Binder variants against an Exiguobacterium HPt domain-containing protein

Target sequence: MRMHTIEFSNDNEVVRVVIESANREQLDLMVDEQHATISVKAYLDFGEAFAKAFHSLKGTAGLRDVEGNHVLDVIFSHRGVSVRFYDSFPEKTLQTNQSYMTETMRQIGIWNRL

Starting binder sequence: SLHIMQFSKDKYNSFLKKVEEVKKELSEEDRKSLEKVVEIVKADKDEVVTFEGENAAIDLSKEDGKFTLFILIEN

Predicted structure:
Amino acid sequence: MRMHTIEFSNDNEVVRVVIESANREQLDLMVDEQHATISVKAYLDFGEAFAKAFHSLKGTAGLRDVEGNHVLDVIFSHRGVSVRFYDSFPEKTLQTNQSYMTETMRQIGIWNRL
Amino acid sequence: SLHIMQFSKDKYNSFLKKVEEVKKELSEEDRKSLEKVVEIVKADKDEVVTFEGENAAIDLSKEDGKFTLFILIEN
Repeated sequence: MRMHTIEFSNDNEVVRVVIESANREQLDLMVDEQHATISVKAYLDFGEAFAKAFHSLKGTAGLRDVEGNHVLDVIFSHRGVSVRFYDSFPEKTLQTNQSYMTETMRQIGIWNRL
Repeated sequence: SLHIMQFSKDKYNSFLKKVEEVKKELSEEDRKSLEKVVEIVKADKDEVVTFEGENAAIDLSKEDGKFTLFILIEN
């Protein structure tokens, strides 16, 4: 089994989203010991939205599981970046910024649509 | 690391540049698998392939004239 970690961080904390397995149809994620199954399409849409919001400093990249439940949202603004983790217990919101999101974007594997 | 690429055949040269960067992270076995993917893309085949190797999983599909390449590498 191959694992890959996406880190959302600020000065004080790190929240890790772990990709536990993946194939061309879906990914199995773990956030704070909570499991979610994400379609590849949803992941690609999330990555595209993340890249657009990152570069424009506005917009939201949202991720939903295959049942339609929210997993997380990343909200970009000129004032900073908020990351909301819906599957966490307790629910978390991380306040961060574009600088911290550079490594996160690389970890997402934000793909260039060629 | 995770690499996801979506492209049509007319972006083949850009795809090749990204392939060379990804190869640096792969074992010899997985590089050979990725080379097979390159040949499928070059020939513009409607082929769905999956390779499970020592440190990477590689999926290629084509839908509506666009290839989607998925590469998950153990980190």

Every structure and binding effect described here was predicted by computation rather than measured.

1. The binder swap F70→V was flagged as giving far tighter predicted binding than the starting sequence. The start could not be placed reliably on the target, whereas V70, in strand 4, rested against target A22 and N23. A compact side chain may have fitted this loop where an aromatic ring could not. This design became the parent sequence.

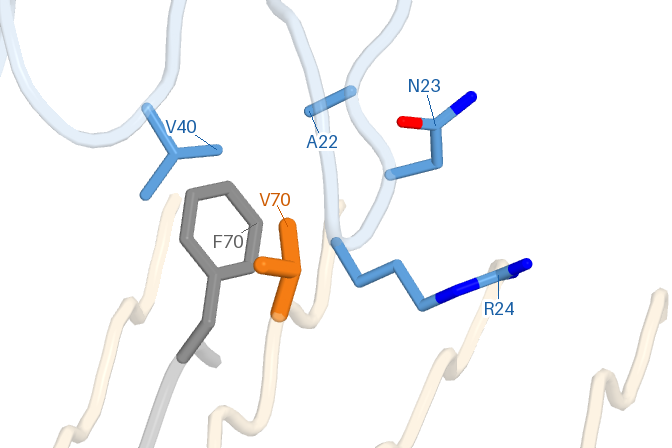
F70→V, with the old side chain in gray, the new one in orange, and target A22, N23, R24 and V40 in blue. Only one of the repeated predictions is pictured each time, with dashes for its possible hydrogen bonds; some don't hold up in repeat predictions, and the text doesn't count them.

2. For the Q6→M design, modelled binding was worse than for the parent sequence, which was kept. Both strand 1 residues lay against target L44 and made a backbone hydrogen bond to target L114, and M6 added one to target N112. Elsewhere, binder S1, L72 and E74 lost contacts with target M1 or M3, which may have outweighed that gain.

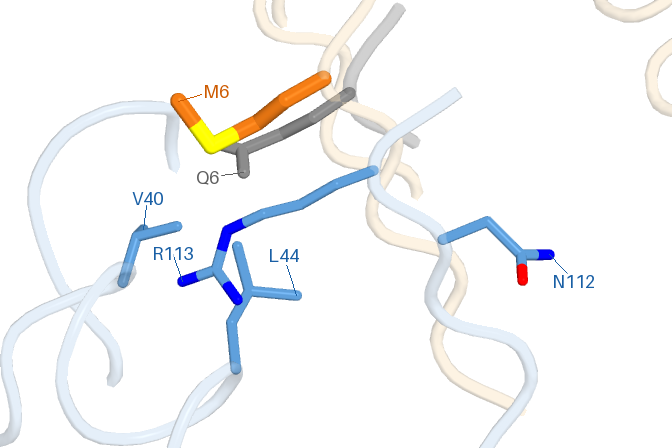
Q6→M with target V40, L44, N112 and R113.

3. Predicted binding after F7→I, S14→N and D59→E deteriorated sharply, and the swaps were dropped. In the parent sequence, F7 (strand 1) lay against target L114, which S14 (helix 1) grazed. Binder D59 (strand 3) held target R24 by a salt bridge and a hydrogen bond to its backbone. The new design had no dependable placement. Glutamate's extra length may have spoiled the fit to R24, but that swap was not tested alone.

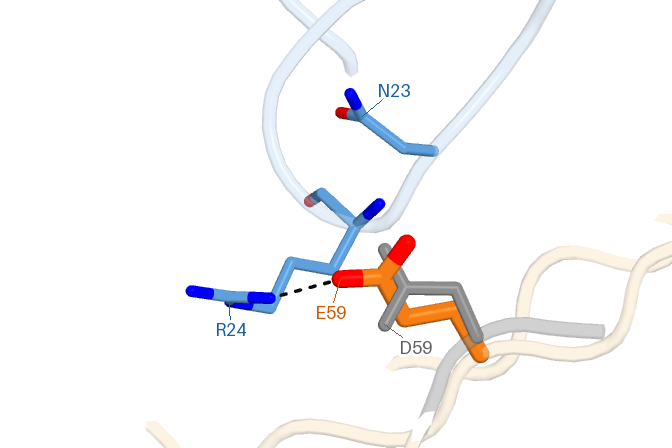
D59→E with target N23 and R24.

4. L2→V, I4→V and F7→S were evaluated together, and the prediction was strongly unfavorable. These strand 1 residues had covered a largely hydrophobic surface: L2 met target H4 and Y43, I4 met target L27, Y43, L44 and N112, and F7 met target L114. With all three shortened, no reliable complex emerged, plausibly because too little nonpolar surface was buried. The parent sequence stood.

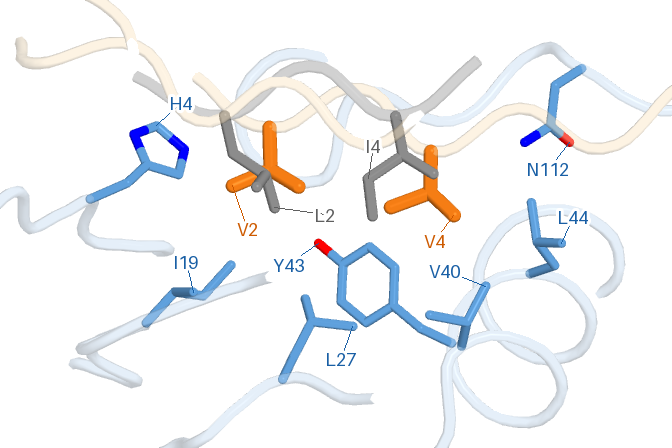
I4→V and L2→V with target H4, I19, L27, V40, Y43, L44 and N112.

5. After M5→K, the binder was expected to bind more loosely. M5, in strand 1, had only brushed target N112. The lysine settled against target L114, but binder Q6 lost its backbone hydrogen bond to that residue, and binder N75 left target M3. The charged side chain may have disturbed the pairing with the target's tail, and it was not kept.

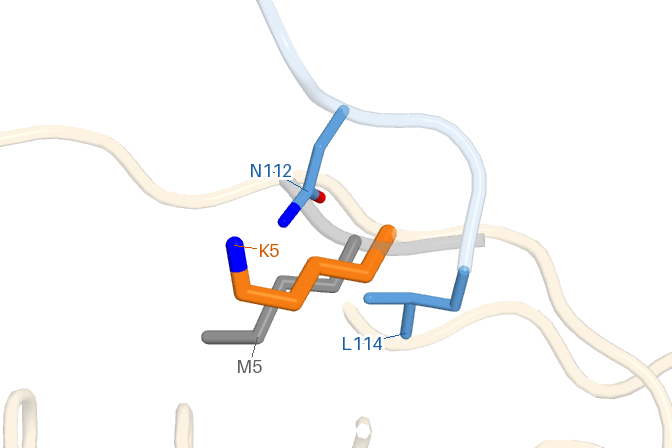
M5→K with target N112 and L114.

6. I4→T, Q6→H and L72→M: a worse predicted binder, so the parent sequence stayed. T4 gained backbone hydrogen bonds to target G109 and W111 and still met target L44, but no longer reached L27, Y43 or N112. Binder H6 kept the glutamine's contacts, while M72, in strand 4, spread onto target H4, I19 and A22. Binder D59 also lost its hydrogen bond to target R24's backbone. A small polar residue at position 4 may have been costly, though the swaps were not separated.

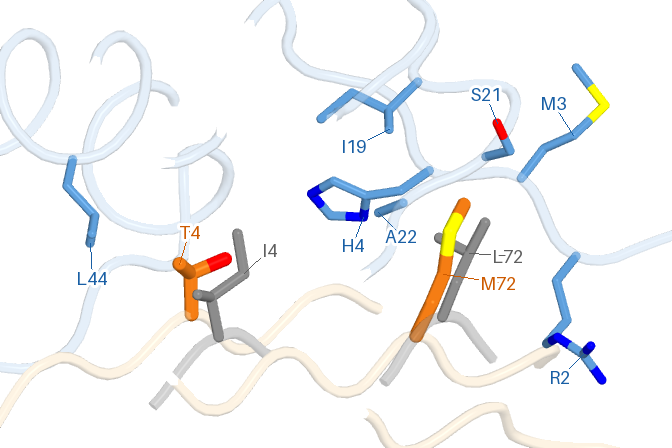
L72→M and I4→T with target R2, M3, H4, I19, S21, A22 and L44.

7. S1→F, K11→E and F15→M were flagged as giving looser predicted binding than the parent sequence and were set aside. F1, in strand 1, lacked the serine's backbone hydrogen bond to target M3. Binder K11 (loop) and F15 (helix 1) had grazed target L114; now E11 formed a salt bridge with target R113 and M15 grazed target W111. Binder I4 and M5 also gained contacts with W111, but the gains apparently did not offset the losses, which included binder Q6 and F7 contacts with L114.

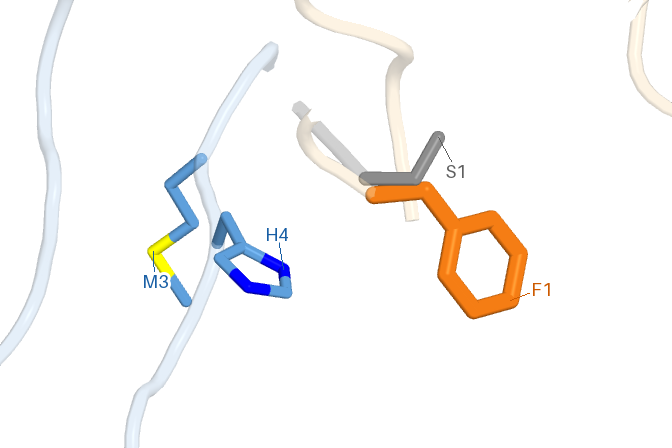
S1→F with target M3 and H4.

8. For the S1→Y design, computed binding was worse, and serine was retained. Tyrosine only skimmed target H4, and the backbone hydrogen bond to target M3 disappeared, as it had with phenylalanine. Binder E74 and N75 also lost contacts with target M1 and M3, respectively. A bulky ring here seemed to unsettle the fit against the target's N-terminus.

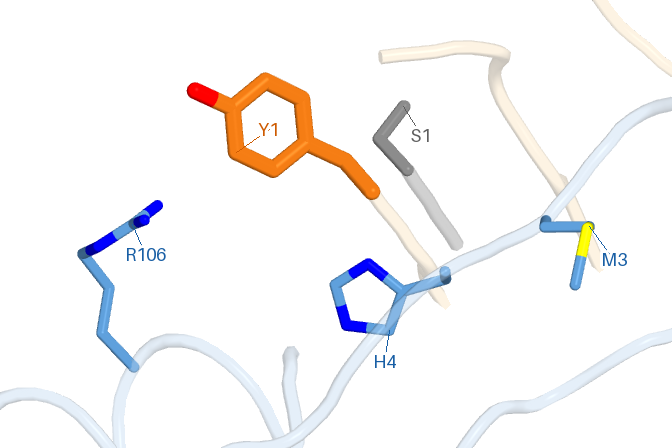
S1→Y with target M3, H4 and R106.

9. Predicted binding of the target after K18→M improved. In helix 1, the lysine had lain against target L114, whereas methionine met target W111. Binder H3 also gained packing and a hydrogen bond with W111. A flexible nonpolar side chain suits an indole ring, which probably made up for the backbone hydrogen bonds lost at binder S1 and Q6. This design became the parent sequence.

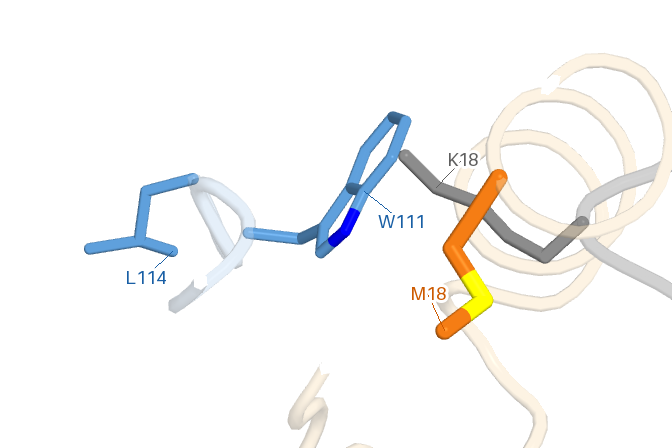
K18→M with target W111 and L114.

10. E74→K was evaluated for its effect on binding, and the prediction was neutral. The strand 4 glutamate had touched target M1 and R2; lysine kept only R2, and binder I4 lost contact with target L44. Neither version of residue 74 formed a salt bridge, which may explain why reversing the charge mattered little. The parent sequence was unchanged.

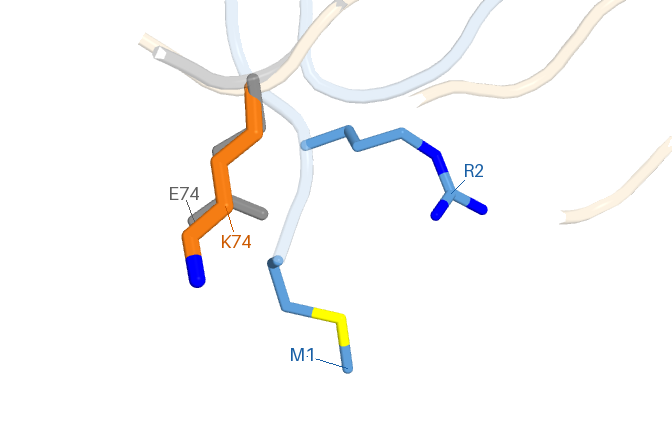
E74→K with target M1 and R2.

11. After L2→I, M18→R and N55→H, the binder was expected to bind far more loosely. I2 kept target H4 and I19 but lost Y43. Binder R18 left target W111 and merely grazed I110 and N112, while binder loop residue 55 stayed at the fringe of target R2. Binder I4 also lost its backbone hydrogen bonds to target G109 and W111. Disruption around W111 was a plausible cause, although no swap was isolated, and none was kept.

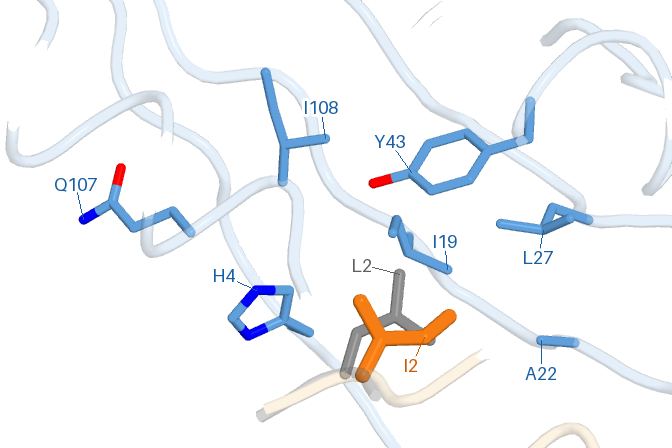
L2→I with target H4, I19, A22, L27, Y43, Q107 and I108.

12. S61→G: a better predicted binder, and the new parent sequence. Serine, in strand 3, had pressed against target R24, which glycine hardly reached. Binder T68 and V70 now met that arginine instead, although binder L72 lost target A22. Removing the side chain may have given R24 room to lie against strand 4.

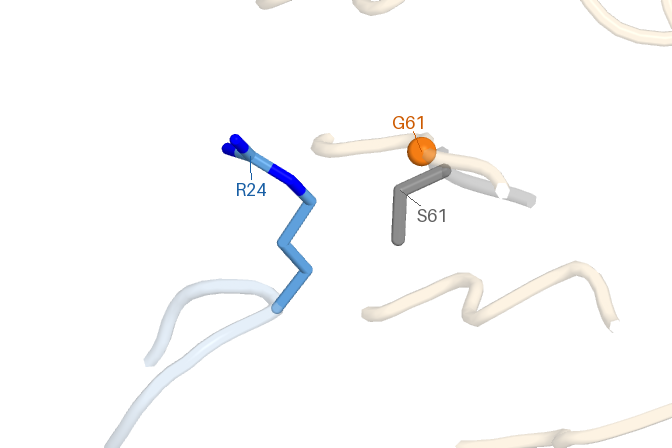
S61→G with target R24.

13. N55→S was flagged as probably indistinguishable from the parent sequence in predicted binding. Both side chains made only glancing contact with target R2, suggesting that this loop position contributed little. Binder E74 picked up target M1 without evident benefit, and the swap was not carried forward.

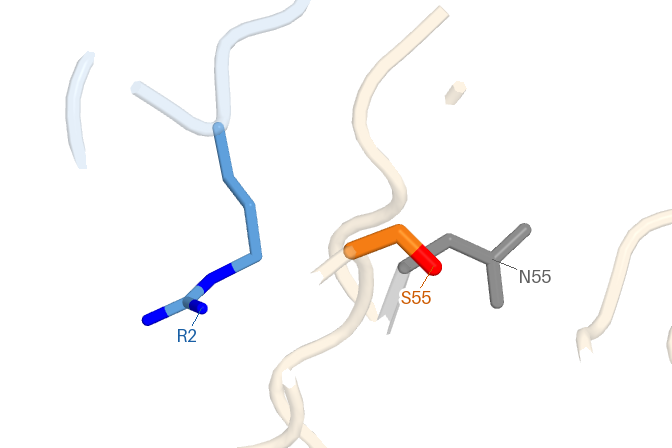
N55→S with target R2.

14. For the design with L2→F, A57→T and E74→K, modelled binding was better, and all three swaps entered the parent sequence. L2 had met target H4 and Y43; F2 also reached target I19, A22 and L27, and its backbone hydrogen-bonded to H4. Binder I4 gained target V40 and I110. In strand 3, T57 traded alanine's contact with target R2 for a light touch on A22. Binder K74 moved from target R2 to M1 and hydrogen-bonded to the backbone of target E20. Since E74→K alone had been neutral in an earlier parent sequence, fuller hydrophobic packing by F2 was a reasonable but unproven explanation.

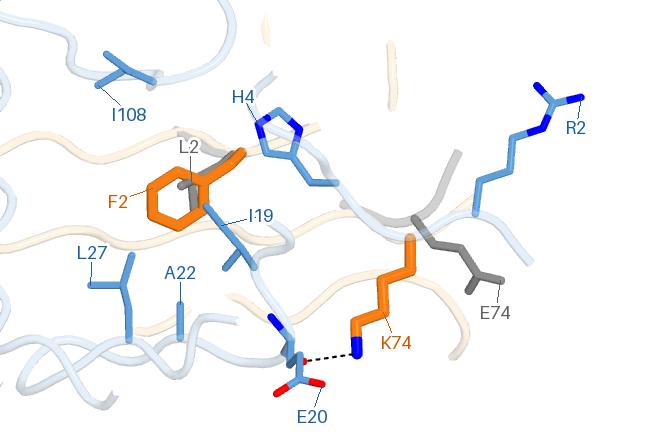
L2→F and E74→K with target R2, H4, I19, E20, A22, L27 and I108.

15. Computed binding after L72→P deteriorated, and leucine was retained. It had rested on target I19 and S21, whereas proline made no lasting contact. Binder F2 lost its hydrogen bond to target H4, and binder V70 lost target R24. Proline lacks a backbone NH and fits poorly in sheets, so it may also have distorted strand 4.

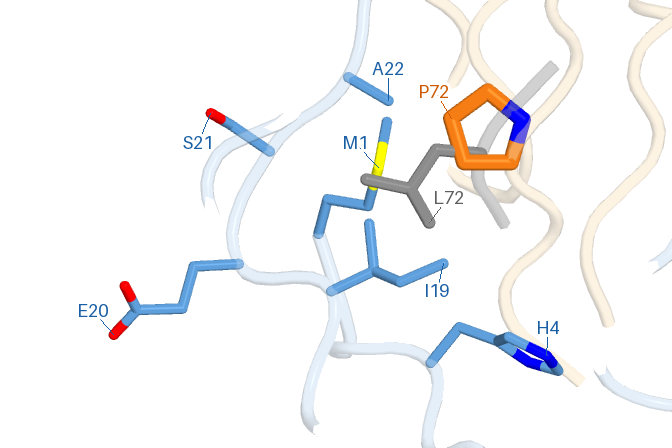
L72→P with target M1, H4, I19, E20, S21 and A22.

16. T50→D was evaluated, and its predicted effect on binding was neutral. Threonine, in strand 2, had scarcely reached target R24, and aspartate made no consistent contact despite its complementary charge. The position was probably too peripheral to matter, and the parent sequence was kept.

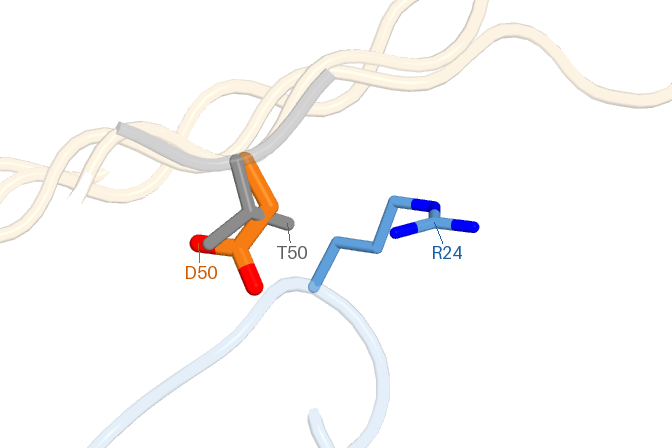
T50→D with target R24.

The best design overall was design 14, which carried L2→F, K18→M, A57→T, S61→G, F70→V and E74→K. It had a confidently modelled interface and was predicted to bind far better than the start.

Final binder sequence: SFHIMQFSKDKYNSFLKMVEEVKKELSEEDRKSLEKVVEIVKADKDEVVTFEGENATIDLGKEDGKFTLVILIKN

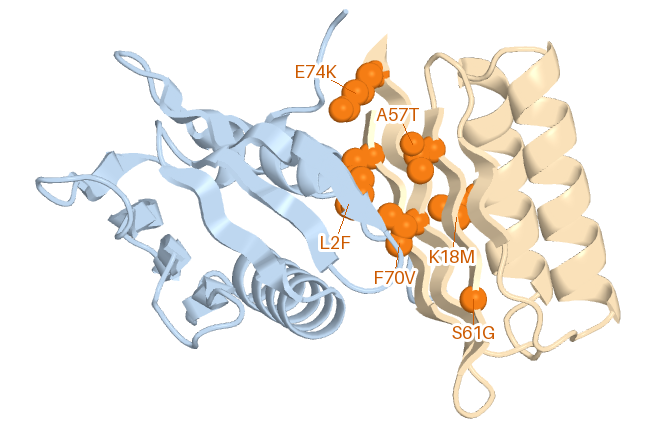
The whole final complex, with the target in pale blue, the binder in pale orange and the side chains that differ from the start as orange spheres.

The predictions favored substantial hydrophobic side chains on binder strand 1, with F2 against target H4, I19, A22, L27 and Y43, and I4 against target V40, Y43, L44 and I110. The backbone of I4 paired with target G109 and W111. At binder position 18 they favored nonpolar methionine, which joined binder H3, M5 and E21 around target W111.

Along target residues 19 to 24, they favored compact valine at binder position 70, glycine at 61 and leucine at 72, with binder D59 supplying a salt bridge to target R24. Binder positions 50, 55 and 74 tolerated the single swaps tried.

They disfavored aromatic rings at binder positions 1 and 70, lysine at 5, methionine at 6, positive charge at 18 and proline at 72. Smaller side chains at 2 and 4 and glutamate at 59 also appeared best avoided, though that evidence came only from combined swaps.